# Computational redesign of a minibinder against a RelE/StbE-family toxin

## Target, site and starting design

The target is a bacterial addiction module toxin of the RelE/StbE family, the toxic half of a toxin–antitoxin pair.

Target sequence: MPAKYLSTDKSVQKQLKKLPLHINEKVIKVLSVIQENPLSGVRLHGDLKNYYKFRVGDYRIIYKFDKTLSIVEILKVEHRQGVYR

The site combines a loop (N37 to R43), the chain start (M1, P2), strand residues K53, F54, R55 and R60, and R80 near the chain end. It is strongly basic, with a small nonpolar area around V33, V42 and F54.

The binder is a 79-residue helical minibinder.

Starting binder sequence: DPNLSPAERRRLELLEEIEHLISNMGVWKAQIEESLSDLKAGGESKENEAEDLEDIKTLSEQMPGDVGEIQADIAELKQ

In silico complex, binder last:
Amino acid sequence: MPAKYLSTDKSVQKQLKKLPLHINEKVIKVLSVIQENPLSGVRLHGDLKNYYKFRVGDYRIIYKFDKTLSIVEILKVEHRQGVYR
Amino acid sequence: DPNLSPAERRRLELLEEIEHLISNMGVWKAQIEESLSDLKAGGESKENEAEDLEDIKTLSEQMPGDVGEIQADIAELKQ
């Protein structure tokens, strides 16, 4: 059930560096949670059966999980739209 | 583990699967609790409130399968 591999490309690494420090630290910890529990994220709509989101405060980690290859691919980290506080 | 009989290996596999299913349930619980906390605090846009409600619904719909798998694993262990 845990994934063998978790991948972040250069674009995602740049996104992580732009986050506020306390959010960056939480995201790093959550990446471990996602790798240990890749099916526990919220499944995305639109028949993207392998795509998920995982919340970190007002941010979302978007990822996909390939069960055959046992790889979590982190796609982006984004702030939710329209935060009011 | 190379020293386990097939029956002993199957027993360990079932116990490890139950452990992972429980771990997933803990992660789901935490995400639902965070979405609930935001809803109870109020002040979210209608769009963000709808997202929080839909996330709770989606996670809740994912949960019963894992409960069923735990029950099936326990039944096999009891044989």

In its predicted complex, helix 1 of the binder runs along the target's loop, with V27 against V33 and F54, and Q31 hydrogen-bonded to the backbone of S40. Acidic binder residues E34, D38, E44, E51, D52 and D55 pair with the target's K53, R55, R60 and R80. All structures and all effects on binding described here were computed by a structure prediction model; none was measured in a laboratory.

Each round was compared with the running best, at first the starting design.

## Round 1: S to Q at position 23, D to Q at position 55

This pair of changes was neutral in silico, and the running best stayed as it was. On helix 1, S23 had hydrogen-bonded to the target's N37; Q23 held no lasting contact. On helix 2, D55 had packed against V42 and formed a salt bridge with K53. Q55 gave up the salt bridge but touched V42 and F54 and hydrogen-bonded to the backbone of R55. The whole pose also shifted, so the two effects cannot be separated.

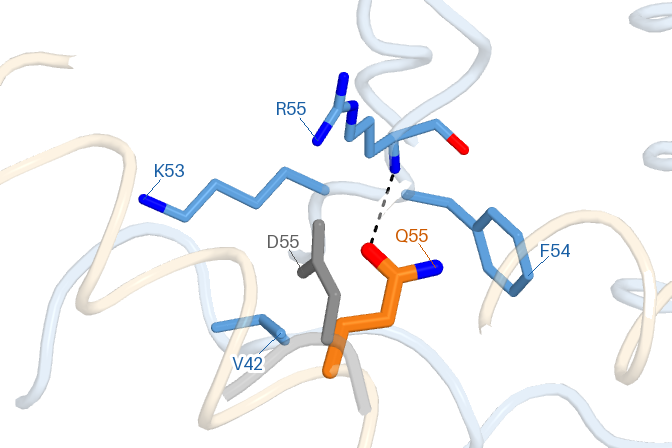
D to Q at position 55, old side chain gray and new one orange, with target residues V42, K53, F54 and R55 in blue; the old binder is laid onto the new pose. Each close-up shows one of several predicted models, with close polar atoms joined by dashes; a bond that most other predictions lack is treated as absent in the text.

## Round 2: E to L at position 16

The calculation saw no real difference here, and the change was not kept. Position 16 is on helix 1, and neither glutamate nor leucine touched the target. With no contact made or lost, a flat result is unsurprising.

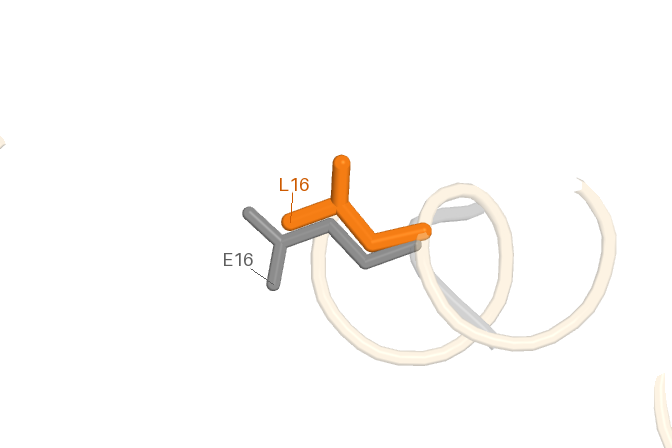
E to L at position 16, with no target residue close enough to be drawn.

## Round 3: D to V at position 52

This change underperformed in silico and was dropped. D52, on helix 2, had formed a salt bridge with the target's R80. V52 came only marginally near R55, and nearby contacts went too: E34 lost its salt bridge with R55, and the backbone of N48 its hydrogen bond to R80. The likely reason is that valine has no charge to offer a basic patch.

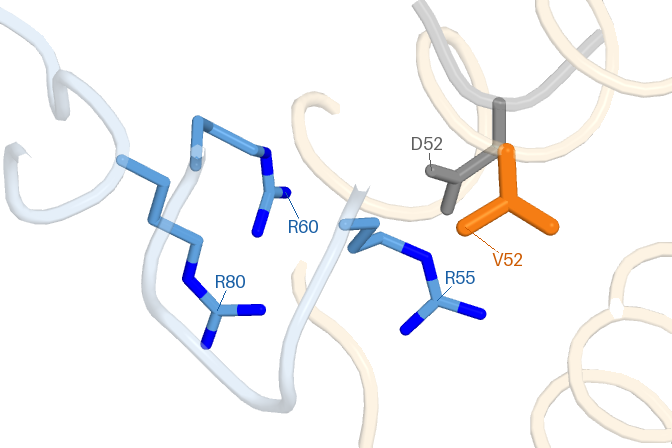
D to V at position 52, with target residues R55, R60 and R80.

## Round 4: V to R at position 27, Q to Y at position 31

Together these changes were strongly disfavored by the calculation, and the running best was unchanged. On helix 1, V27 had packed against V33, N37, S40 and F54, while Q31 had packed on F54 and hydrogen-bonded to the backbone of S40. The model could not place the altered binder with confidence, so its new contacts cannot be read. A large, charged arginine in place of a small nonpolar valine may have contributed, but the pair does not show which change did the damage.

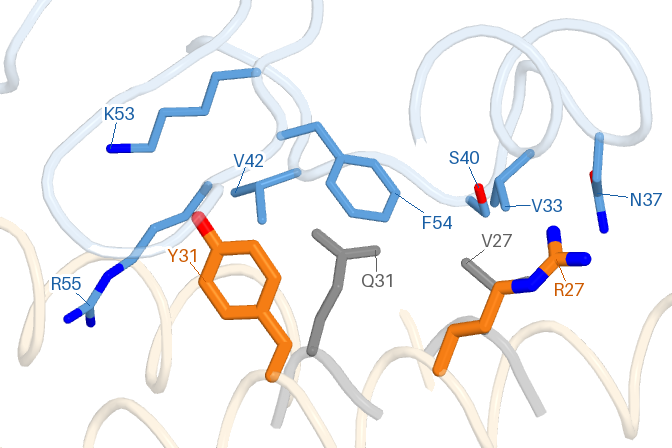
V to R at position 27 and Q to Y at position 31, with target residues V33, N37, S40, V42, K53, F54 and R55.

## Round 5: D to L at position 55

Leucine at this helix 2 position was disfavored by the calculation and was not adopted. L55 still packed on V42 but could not keep the salt bridge D55 had made with K53. E34 gained a hydrogen bond to the backbone of G57, evidently not enough to compensate. Losing a polar side chain beside a lysine is the probable cause.

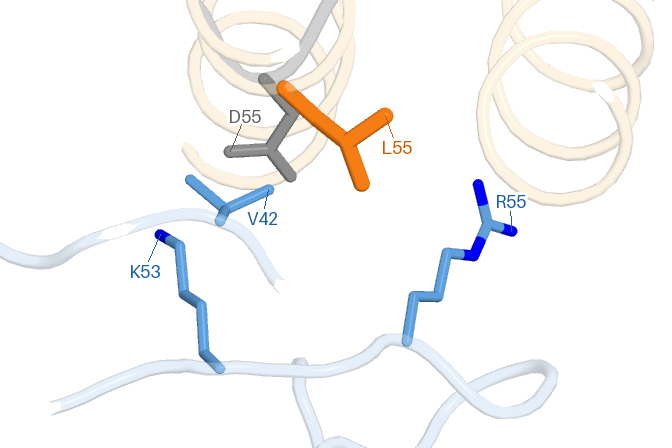
D to L at position 55, with target residues V42, K53 and R55.

## Round 6: K to R at position 78

This change left the prediction essentially level, and lysine stayed. Position 78 is near the binder's chain end and touched nothing on the target before or after. The swap also preserves the positive charge.

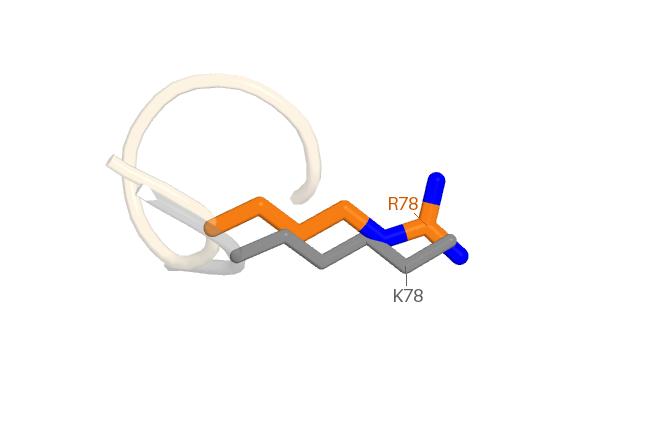
K to R at position 78, the old binder laid onto the new pose, with no target residue close enough to be drawn.

## Round 7: E to A at position 47, D to A at position 66

The double change outperformed the running best in silico and was carried forward. E47, on helix 2, had only brushed the target's Q81, and A47 made no lasting contact; position 66 lay off the interface throughout. Elsewhere, W28 gained a hydrogen bond to the backbone of L39, while N24 no longer packed on N37. These small shifts do not clearly explain the gain, and the two alanines cannot be credited separately.

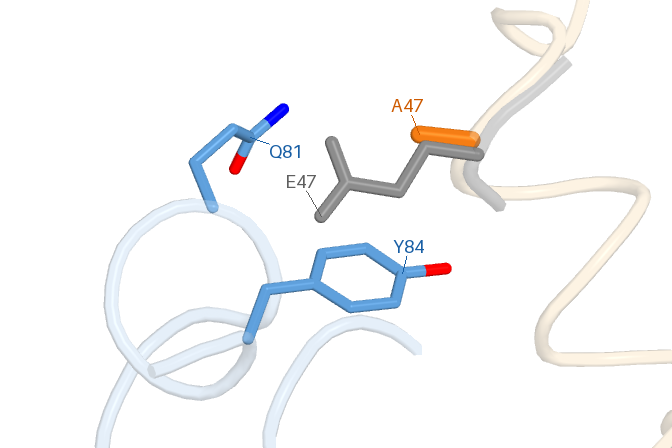
E to A at position 47, with target residues Q81 and Y84.

## Round 8: E to L at position 16, W to M at position 28

Built on the two alanines, this pair was favored by the calculation and became part of the running best. L16 still touched nothing. On helix 1, W28 had packed on S40 and hydrogen-bonded to the backbone of L39 and S40; M28 kept only the packing. Nearby, N24 packed on N37 again and formed a hydrogen bond to it through its own backbone. A slimmer side chain may suit this stretch of loop better. Leucine at position 16 had been neutral alone in the starting design, which hints that methionine mattered more, without proving it.

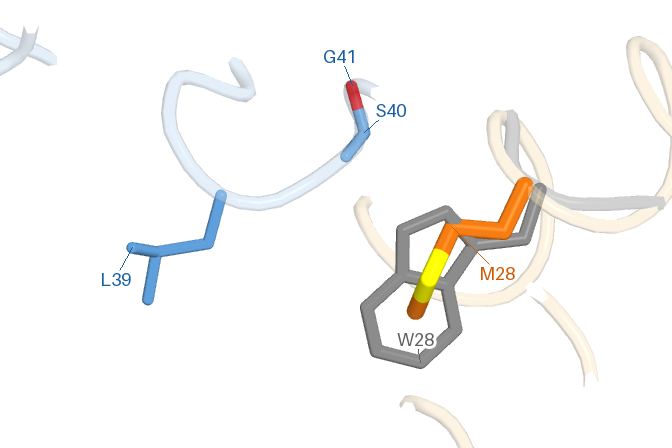
W to M at position 28, with target residues L39, S40 and G41.

## Round 9: E to Q at position 51, D to W at position 52

These neighboring changes on helix 2 underperformed in silico and were discarded. E51 had formed salt bridges with K53, R60 and R80; Q51 was left with a marginal approach to K53. W52 packed on R55 and R80 but lost the salt bridge D52 had made with R80, and N48 lost its contacts with R80. Removing two negative charges from a basic patch probably cost more than the aromatic packing returned, though the shares of each change are unknown.

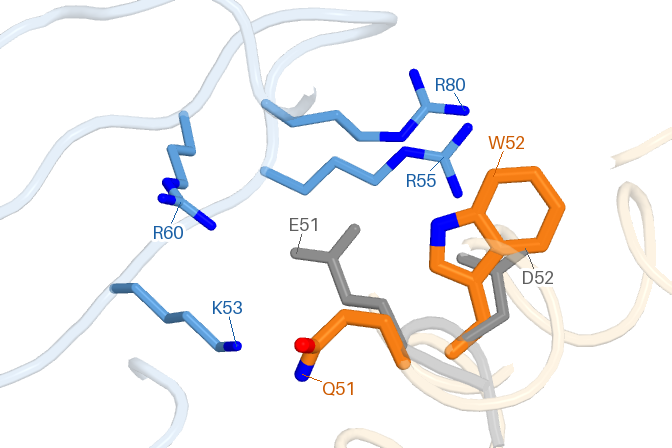
E to Q at position 51 and D to W at position 52, with target residues K53, R55, R60 and R80.

## Round 10: Q to E at position 31, D to L at position 52

The calculation marked this combination down heavily, and neither change was kept. E31 packed on F54 and R55 but lost the hydrogen bond to the backbone of S40. L52 came only loosely near R55 and R80, without the former salt bridge. N48 lost its contacts with R80, and E51 its salt bridge there. The weakened hold on R80 fits the loss of charge at position 52, but this pair alone cannot rule out a cost from E31.

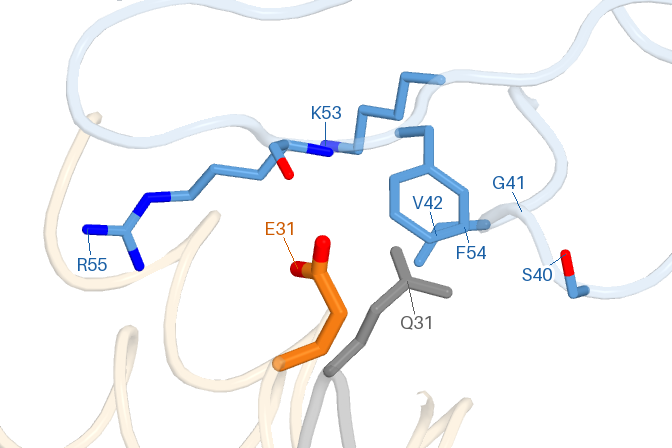
Q to E at position 31, with target residues S40, G41, V42, K53, F54 and R55.

## Round 11: H to V at position 20, Q to L at position 31

This pair fell far behind the running best in silico and was rejected. H20, early on helix 1, had packed on the target's M1 and P2; V20 packed on L39 instead. L31 lost both the packing on F54 and the hydrogen bond to S40, keeping only a faint approach to R55. Both positions lost their original contacts, so the blame cannot be divided from this round.

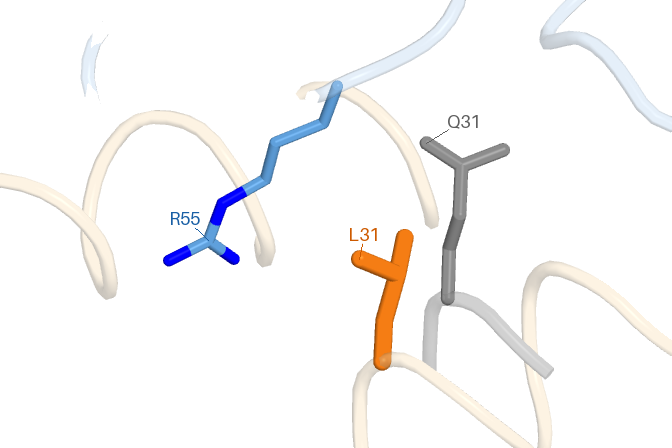
Q to L at position 31, the old binder laid onto the new pose, with target residue R55.

## Round 12: Q to L at position 31

On its own, this change was again strongly disfavored by the calculation, and glutamine stayed. L31 kept its packing on F54 but not the hydrogen bond to the backbone of S40. Around it, D38 formed a salt bridge with R80 while E44 lost its own. The simplest inference is that this position needs a polar side chain, which leucine is not. Round 11 therefore says little about valine at position 20.

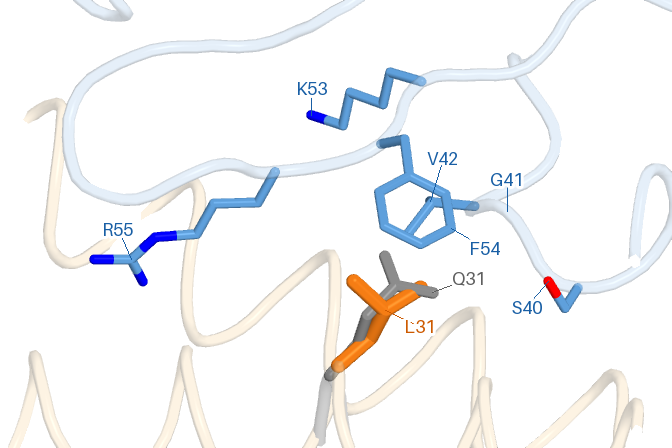
Q to L at position 31, with target residues S40, G41, V42, K53, F54 and R55.

## Round 13: E to Q at position 44

This change came out level with the running best and was not carried forward. E44, in the loop between the helices, had formed a salt bridge with R80; Q44 made a hydrogen bond to the same arginine. Polar contact, even without charge, appears to be enough here.

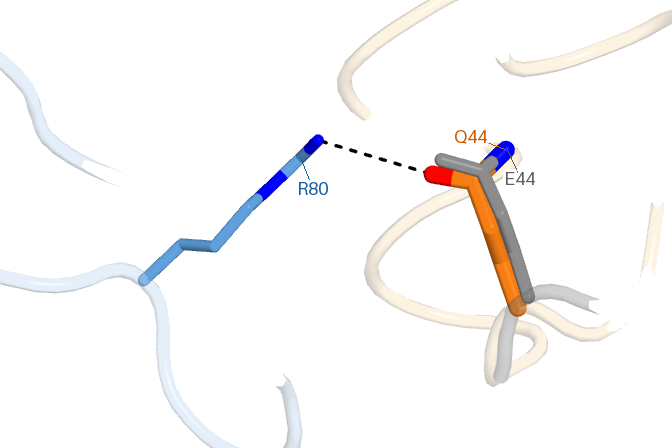
E to Q at position 44, with target residue R80.

## Round 14: N to Q at position 48, L to Y at position 59

No meaningful difference emerged from this helix 2 pair, and the running best stood. Q48 kept the backbone hydrogen bond to R80 and the packing on it, and added packing on V83 and side-chain hydrogen bonds to the backbone of Q81 and G82. Y59 still packed on V42, now also on G41, and hydrogen-bonded to the backbone of S40 and V42. Meanwhile Q31 exchanged its hydrogen bond to S40 for one to the backbone of R55. The extra contacts brought no predicted benefit, and their list does not say why.

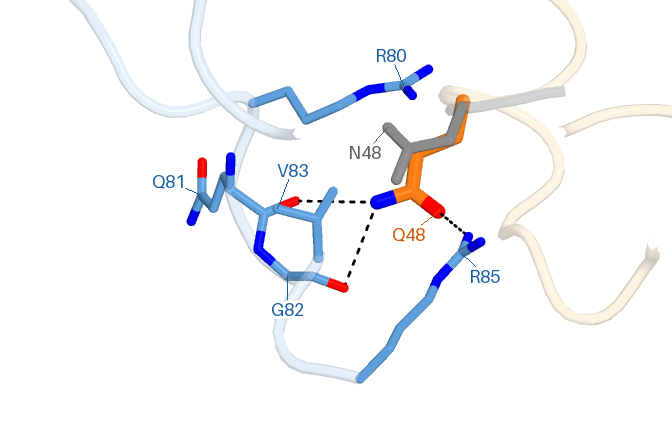
N to Q at position 48, with target residues R80, Q81, G82, V83 and R85.

## Round 15: S to A at position 37

The calculation was indifferent to this change, and serine was retained. Although position 37 is on helix 1, neither side chain held a lasting contact with the target, which fits the lack of effect.

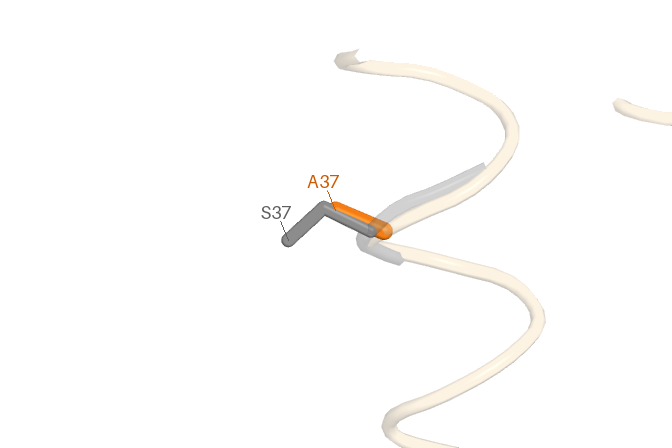
S to A at position 37, with no target residue close enough to be drawn.

## Round 16: H to S at position 20

Serine at this position outperformed the running best in silico and was carried forward. S20 gave up H20's packing on P2 but still packed on M1 and gained a hydrogen bond to its backbone. L16, until then idle, now packed on M1, and N24 hydrogen-bonded to the backbone of L39 and S40. A small polar side chain plausibly lets the binder sit better against the chain start. This was a single change, so the predicted gain belongs to it.

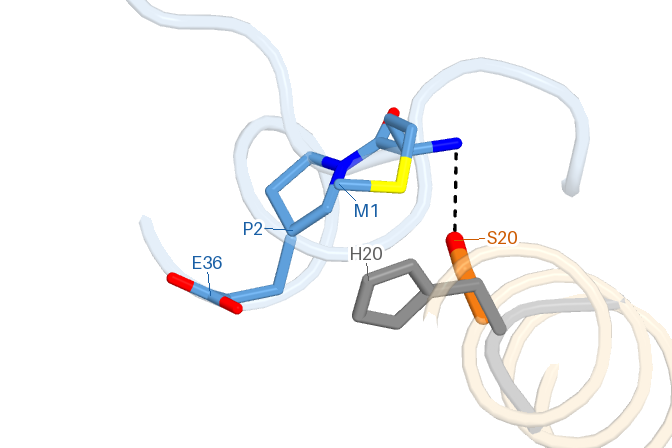
H to S at position 20, with target residues M1, P2 and E36.

## Round 17: M to K at position 28

Lysine here was disfavored by the calculation, and methionine stayed. Both side chains packed on S40, so the contacts alone do not explain the drop. One possible reason is that another positive charge is unwelcome on an already basic surface.

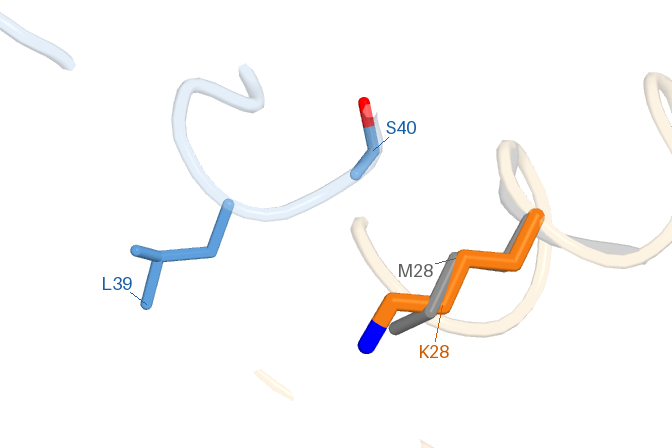
M to K at position 28, with target residues L39 and S40.

## Round 18: Q to E at position 31

Tested alone, this change performed on a par with the running best and was not adopted. E31 kept the packing on F54 but lost the hydrogen bond to S40. That bond therefore seems dispensable as long as the side chain stays polar. The result also points to D to L at position 52 as the likelier source of round 10's large drop, although the background had changed since.

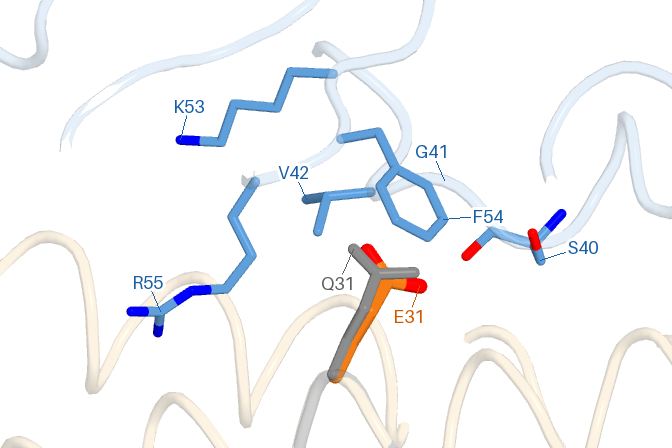
Q to E at position 31, with target residues S40, G41, V42, K53, F54 and R55.

## Round 19: S to N at position 35, L to F at position 59

This pair was neutral in silico, and neither change was kept. N35, on helix 1, preserved S35's hydrogen bond to R55. F59, on helix 2, packed on V42 as L59 had, and also on G41. Each replacement did much the same job as the original, which suits the flat result.

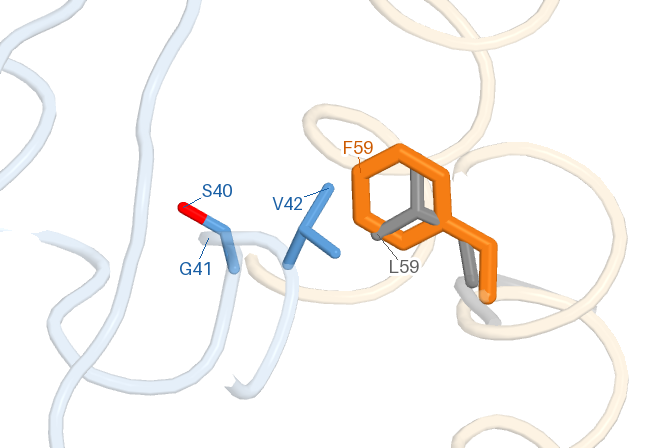
L to F at position 59, with target residues S40, G41 and V42.

## The final design

The best design overall was the one reached in round 16. It carries E to L at position 16, H to S at position 20, W to M at position 28, E to A at position 47 and D to A at position 66, and it outperforms the starting design by a large margin in silico.

Final binder sequence: DPNLSPAERRRLELLLEIESLISNMGVMKAQIEESLSDLKAGGESKANEAEDLEDIKTLSEQMPGAVGEIQADIAELKQ

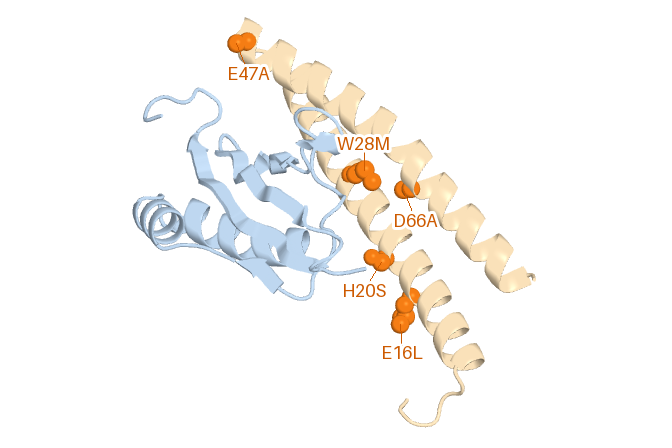
The whole final complex, target pale blue and binder pale orange, with the side chains that differ from the start as orange spheres.

## What this target wants from a binder

The predictions favor an acidic helix 2 facing the basic patch. Position 52 is the clearest case: aspartate pairs with R80, and valine alone was worse, as were the pairs containing leucine or tryptophan. E51 reaches K53, R60 and R80 and looks worth keeping, though it was tested only alongside a change at 52. At position 55, aspartate is favored over leucine; glutamine was tolerated, but only in a pair. At position 44, glutamate and glutamine served equally well against R80.

On helix 1, position 31 needs a polar side chain: glutamine and glutamate were level, while leucine was heavily penalized. Position 28 favors an uncharged side chain, with methionine ahead of lysine and probably of tryptophan. Position 20 favors serine, small and polar, beside M1. V27 fills the nonpolar area near V33 and F54; arginine there failed, but only together with a change at 31.

Position 59 accepts leucine, phenylalanine or tyrosine over V42, judging from paired changes. E34 and D38 both pair with R55, but neither was varied, so their importance is inferred from contacts alone.

The predictions advise against putting nonpolar side chains where the target presents arginine or lysine, adding positive charge near S40, or counting contacts as proof of improvement: several changes added contacts without any predicted gain.